Substitutions in a nanobody designed against a Nocardia ParB domain protein

The target was the centromere-binding protein ParB C-terminal domain-containing protein from Nocardia. Both chains are numbered sequentially, without an antibody numbering scheme.

Target sequence: MGDRAERGARRPKRPADSTDILLSLPTELSERLESVIAYTYPHTGVKTKQQFIRAAILRACAEHEARFNDGDRWPAVPKPKGT

Starting nanobody (VHH): DVQLQESGGGSVQAGGSLTLSCTASGLIFILIRGGWYRQAPGKERELIATIISSDIIAYKDSVQGRFIITRDNTGDNTKSTVTLQMNRLKPEDTAVYYCNTYSYNSVEETWGQGTRVTVSS

This is the structural model for those sequences.
């Protein structure tokens, strides 16, 4: 029971697990991304590339799930062992 | 953070209709996905309808043709409403209904508190 730790609701907990992805973008696409973020920020509240890219990935995943899996998530792909 | 408020639950006779609403508010980049789940007593929560846009919608077979999910991002981007129109209700539709969404703020699904629907035979 006590894993919630009752830290209160003052700040959200960082995700328990995360991974980094290295992403190279063509210069033109990177500049386009920066402009979209800057000009849409007053409407969206999104200030950073990280926020924008996370949202884009989540939307793309949700679209594929809706189109190809009736809205459900797929099971995790088994990871290969080291080597 | 995104906050979700469900409303529209209640009691209805079999064959009747109800409309559920889910309003998301807070600092958000528009709801990425709106979803409705339900949980009957003693059962697991199940996804019954999901919407990304008017063109990307999926339903569980048990509700397809009877339930209609829609989404309205009226006005500014800080508020979004997802609606579930439930028609030809059956006693087996009795459950607590929860909306959820993905949002860029949390990277996890955000859930509402639930709204109860009771269908009398």
């Amino acid at each position: 029971m006590g894993d919630r730790a009752e830290r209160g609701a003052r700040r959200p907990k960082r995700p328990a697990d995360s991974t980094d992805i290295l992403l190279s973008l063509p210069t033109e696409l990177s500049e386009r991304l920066e402009s979209v973020i800057a000009y849409t920020y007053p409407h969206t509240g999104v200030k950073t590339k990280q926020q924008f890219i996370r949202a884009a990935i989540l939307r793309a995943c949700a679209e594929h799930e809706a189109r190809f899996n009736d809205g459900d998530r797929w099971p995790a792909v088994p990871k290969p062992k080291g080597t | 953070d995104v906050q979700l408020q469900e409303s529209g639950g209640g009691s209805v006779q079999a064959g009747g209709s109800l409309t559920l609403s889910c309003t998301a508010s807070g600092l958000i980049f528009i709801l990425i996905r709106g979803g409705w789940y339900r949980q009957a007593p003693g059962k697991e929560r199940e996804l019954i309808a999901t919407i990304i846009s008017s063109d990307i919608i999926a339903y569980k077979d048990s509700v397809q043709g009877r339930f209609i999910i829609t989404r309205d991002n009226t006005g500014d981007n800080t508020k979004s409403t997802v609606t579930l129109q439930m028609n030809r209700l059956k006693p087996e539709d009795t459950a607590v209904y929860y909306c959820n969404t993905y949002s860029y703020n949390s990277v996890e699904e955000t859930w509402g508190q639930g709204t109860r629907v009771t269908v009398s035979s």

All structures and outcomes here are computed predictions, and none was tested by experiment.

The first step made the substitution I52V in CDR2 of the starting nanobody, which had no reliable pose from which to read contacts. The variant ranked better and became the template, the best design so far and the basis for further changes. Its V52 lay against A62 and E63 on a target helix. Valine is one carbon shorter than isoleucine and may have fitted more easily against this surface.

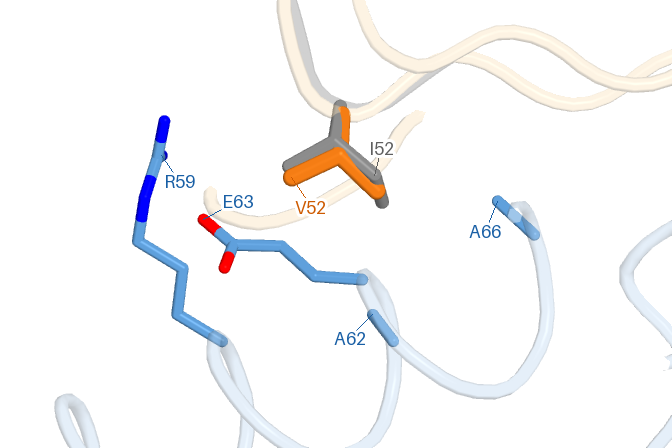
I52V near target R59, A62, E63 and A66, with the old side chain gray, the new one orange and the target's residues blue. Dashes in these pictures mark polar contacts in a single prediction; a bond that most other predictions lack is treated as absent in the text.

The second step combined V52G and S53T in CDR2 with Y104R in CDR3. Binder V52 had touched target A62 and E63, S53 had no consistent partner, and Y104 had rested on target V46 and A55. This design ranked far worse and could not be placed reliably on the target. Glycine removed a packing side chain and arginine brought charge to a nonpolar patch, so either could have been responsible.

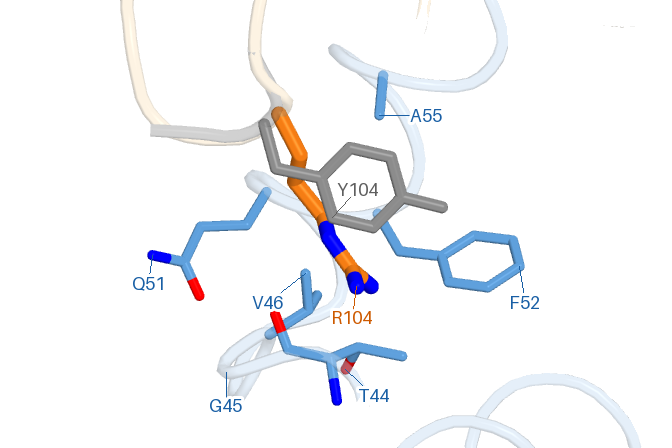
Y104R, overlaid on the template's pose, near target T44, V46, F52 and A55.

In the third step, I28F in CDR1 accompanied Y102Q in CDR3. The isoleucine had contacted target T44, and the tyrosine had hydrogen-bonded to target R73. Ranking better, the pair was carried forward. F28 spread across target H43, T44 and G45, where a helix gives way to a loop, while Q102 lay against target L58 and binder Y104 additionally reached target F52. The ring's broader coverage may have helped, although the two substitutions were not separated.

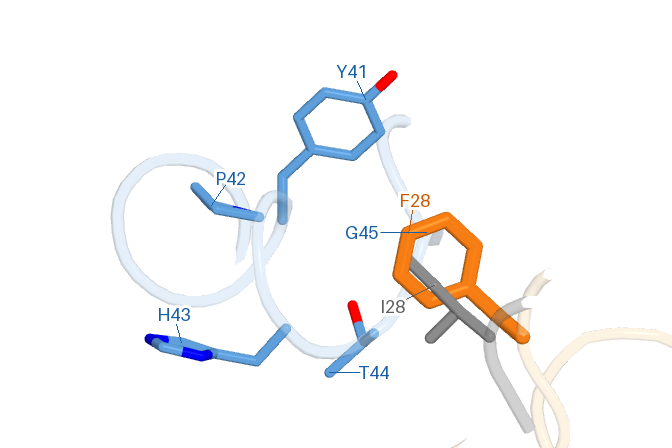
I28F beside target residues Y41 to G45.

The fourth step introduced F28N and V52A, replacing the ring on target H43, T44 and G45 and the valine on target A62 and E63. The result ranked far worse, with no dependable pose. Both replacements were smaller, and probably withdrew nonpolar surface from two parts of the interface at once.

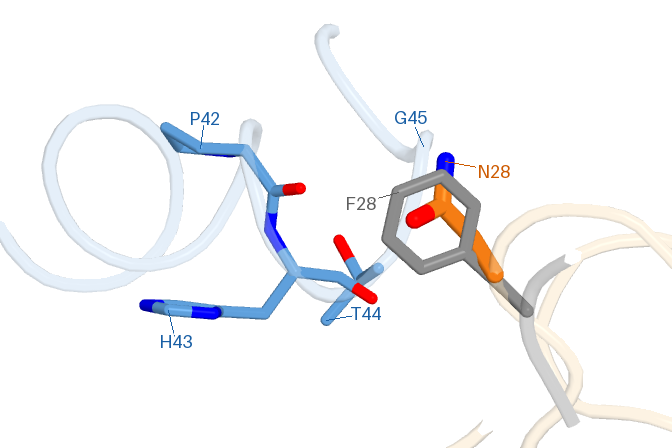
F28N with target P42, H43, T44 and G45.

R33L, in CDR1, was the only substitution of the fifth step. The arginine had lain against target A62. Without it the nanobody ranked far worse and lost its defined placement. One modest contact does not explain so large an effect, though leucine lacks both the reach and the polar tip of arginine.

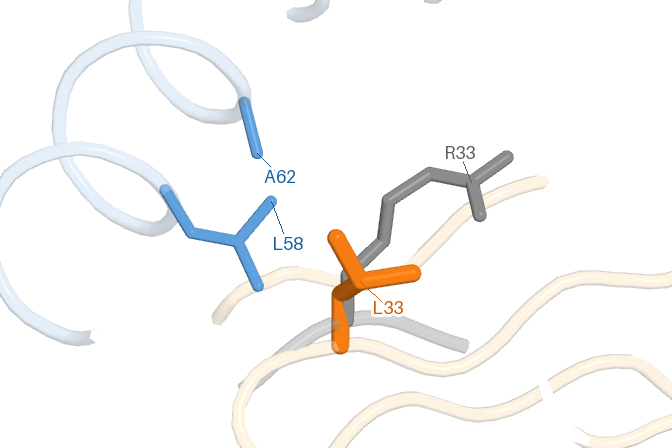
R33L near target L58 and A62.

The sixth step brought together F28P, R33Y, I56L and Y104R. On the target, F28 had covered H43 to G45, R33 had touched A62, I56 of CDR2 had met E63 and R67, and Y104 had contacted T44, V46, F52 and A55. The combination ranked far worse, and its pose was uncertain. Losing R33 had already been costly alone, but the damage here could not be assigned to any one substitution.

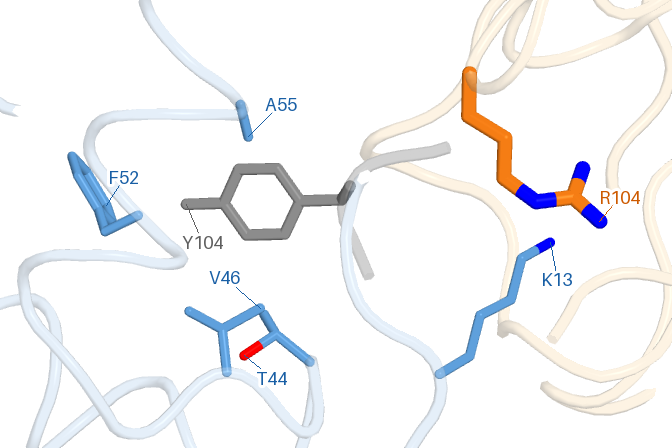
Y104R, superimposed on the template's pose, with target K13, T44, V46, F52 and A55.

The seventh step made Y104D alone, changing the residue that lay on target T44, V46, F52 and A55. It ranked far worse. The aspartate only grazed target V46, A55 and R59; binder I32 also left target A55, and binder N105 lost its hydrogen bond to the backbone of target T44. A carboxylate is costly to shield from water and was probably ill suited to this largely nonpolar patch.

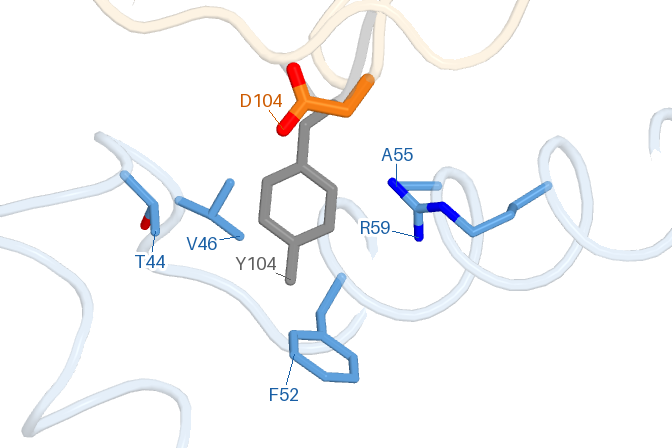
Y104D among target T44, V46, F52, A55 and R59.

S53T, I56M and the CDR3 substitution V107L made up the eighth step. S53 had brushed target R59, I56 had met target E63 and R67, and V107 had rested on target R54, A55 and L58. The variant ranked worse than the template. Yet T53 sat more fully against R59, M56 added target A66, and L107 kept the valine's partners. The contacts did not account for the decline.

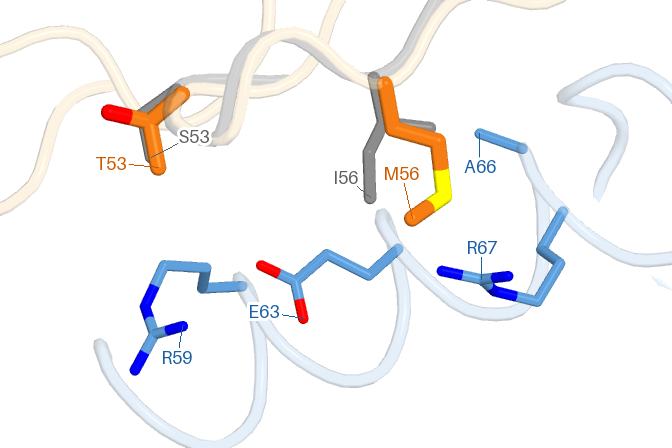
I56M and S53T near target R59, E63, A66 and R67.

The ninth step restored two starting residues through V52I and Q102Y, where valine had touched target A62 and E63 and glutamine target L58. This reversion ranked far worse, although both larger residues kept the same partners. Crowding was a possible cause, consistent with the advantage of valine in the first step, but the tyrosine's share remained unknown.

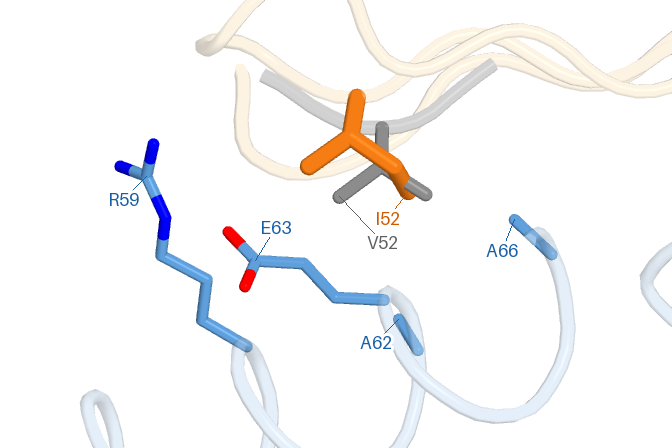
V52I against target R59, A62, E63 and A66.

In the tenth step, I30S in CDR1 was paired with S54N in CDR2. I30 had leaned on target T44, and S54 had hydrogen-bonded to target E63. A far worse ranking followed. Neither new residue held a stable contact, binder F28 lost target H43, and binder Y104 lost target T44 and F52. The changes appeared to loosen the neighbouring packing as well as removing direct interactions.

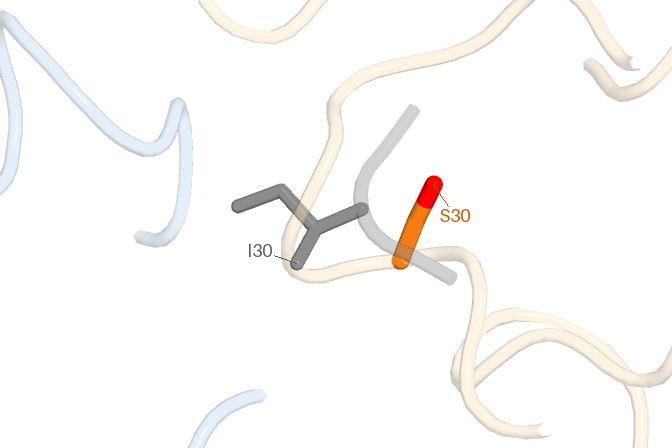
I30S, with the template overlaid on the variant's pose and no target residue near enough to draw.

The eleventh step made the charge reversal E108K at a CDR3 position with no lasting target contact. The ranking was essentially unchanged, and the template was retained. Lysine found no regular partner either, suggesting that charge mattered little at this position.

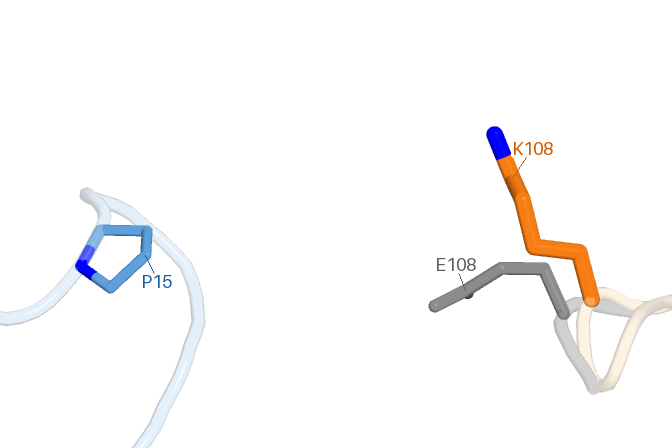
E108K with target P15.

The twelfth step combined A58Q in CDR2 with Y104F and E109Y in CDR3. Binder A58 had touched target A66 and D70, Y104 had covered target T44, V46, F52 and A55, and E109 had formed a salt bridge with target R73. The design ranked about level with the template and was not adopted. Q58 added a hydrogen bond to the A66 backbone, F104 kept the tyrosine's partners except F52, and Y109 lay against R73 and hydrogen-bonded to it. Elsewhere, binder R33 and T50 gained contacts with target G71, R33 left target A62, binder V52 exchanged target E63 for A66, and binder I32 left target A55. Gains and losses may have cancelled.

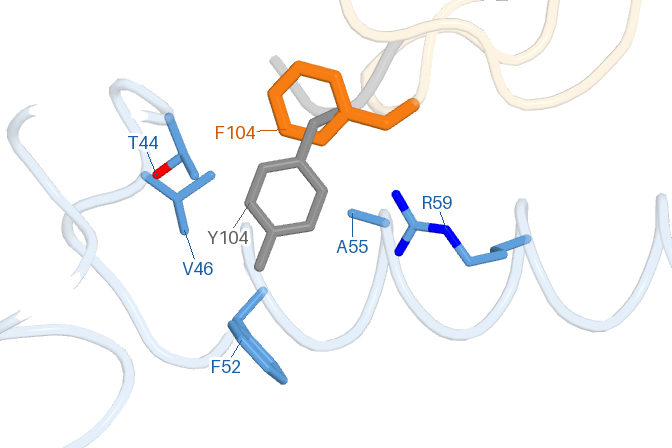
Y104F near target T44, V46, F52, A55 and R59.

T50L, S53D and A58S, all in CDR2, formed the thirteenth step. T50 had only skimmed target A66 and G71, S53 had lightly touched target R59, and A58 had rested on target A66 and D70. Together they ranked better and supplied the new template. L50 settled against A66 and G71, D53 formed a salt bridge with R59, and S58 hydrogen-bonded to the backbone of D70 and G71 in the loop beyond the target helix. These additions plausibly outweighed a new approach of binder R33 to the like-charged target R73, though none was tested alone.

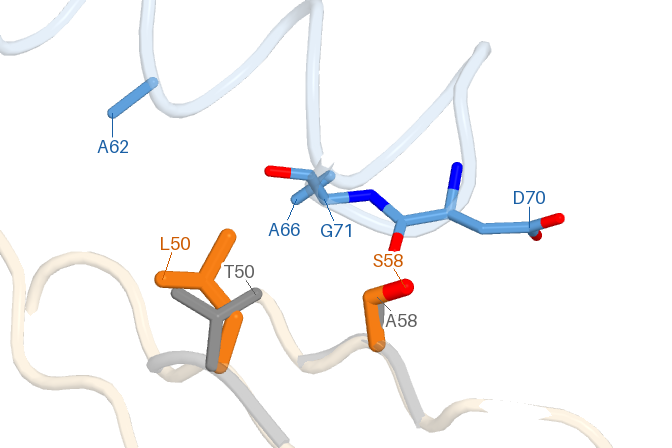
A58S and T50L beside target A62, A66, D70 and G71.

The fourteenth step applied F28N and L50E. The phenylalanine had by then spanned target P42 to G45, and the leucine had contacted target A66 and G71. The variant ranked far worse, and no trustworthy pose emerged. Both substitutions replaced nonpolar packing with polar groups, and the glutamate may also have been repelled by nearby target D70.

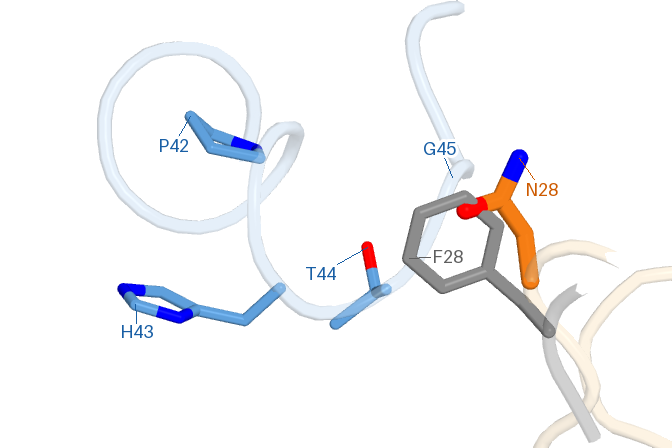
F28N, laid over the template's pose, with target P42 to G45.

The fifteenth step joined L50V and I56T in CDR2 to Y104V and S106N in CDR3. L50 had met target A66 and G71, I56 target E63 and R67, and Y104 target T44, V46, F52 and A55, while S106 had no regular partner. This set ranked better and became the template. T56 lay against target E63 and A66, and both it and binder S54 hydrogen-bonded to E63. V50 kept only slight contact, V104 touched just A55, and N106 remained free. Binder R33 bonded to the target G71 backbone and was no longer close to R73, framework L47 reached target D72, and binder S58 lost its bond to the target D70 backbone. Better polar pairing may have driven the gain, and a ring at binder position 104 was evidently dispensable in this setting.

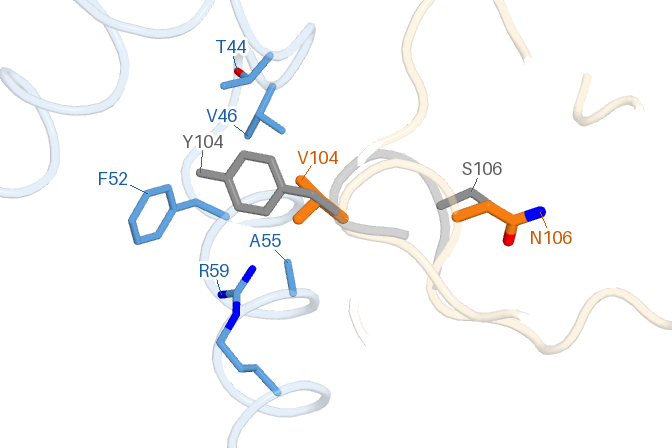
Y104V and S106N with target T44, V46, F52, A55 and R59.

In the sixteenth step, F28T and S54G replaced the ring on target P42 to G45 and the serine bonded to target E63. The design ranked worse. T28 reached only T44, G54 had no stable contact, and binder T56 lost its bond to E63 and its contact with A66. A new salt bridge between binder K60 and target D72 apparently did not compensate.

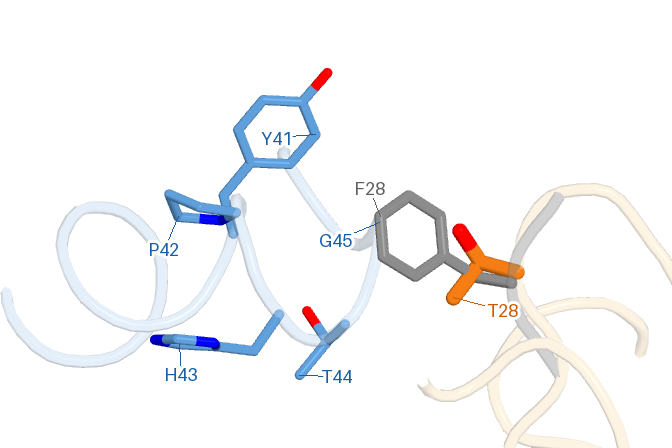
F28T beside target Y41, P42, H43, T44 and G45.

The best design was therefore that of the fifteenth step, which ranked far better than the start and had a confidently predicted interface. It carried I28F, T50V, I52V, S53D, I56T, A58S, Y102Q, Y104V and S106N.

Final sequence: DVQLQESGGGSVQAGGSLTLSCTASGLFFILIRGGWYRQAPGKERELIAVIVDSDTISYKDSVQGRFIITRDNTGDNTKSTVTLQMNRLKPEDTAVYYCNTQSVNNVEETWGQGTRVTVSS

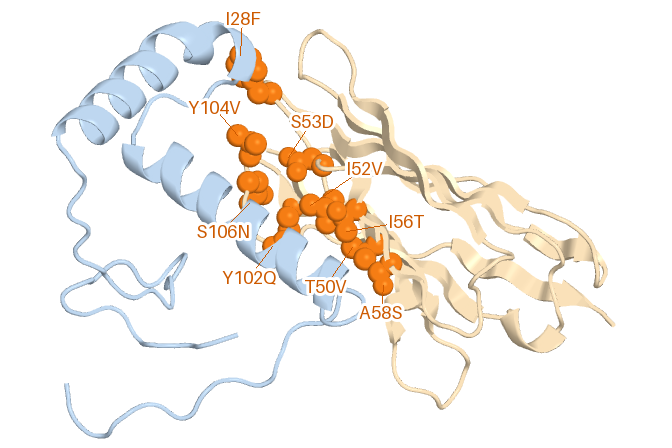
The whole final complex, with the target pale blue, the binder pale orange and side chains that differ from the start as orange spheres.

The predictions favored nonpolar coverage of target P42 to G45 by an aromatic residue at binder position 28, with I30 alongside and N77 and N105 bonding to the target backbone. Along the target helix from R54 to A66, they favored packing by binder I32, V52, Q102 and V107, with an uncharged, preferably compact or aromatic hydrophobic residue at 104. The target's charges were met by binder D53 at R59, the hydroxyls of S54 and T56 at E63, and E109 at R73, while binder R33, L47 and S58 engaged the target loop from D70 to D72. The clearest things to avoid, each shown by a single substitution, were leucine in place of binder R33, aspartate at 104 and isoleucine rather than valine at 52. Smaller or polar replacements for binder F28, I30 and V52, loss of the S54 hydroxyl, glutamate at 50 and arginine at 104 were also disfavored, but on evidence from combined substitutions alone.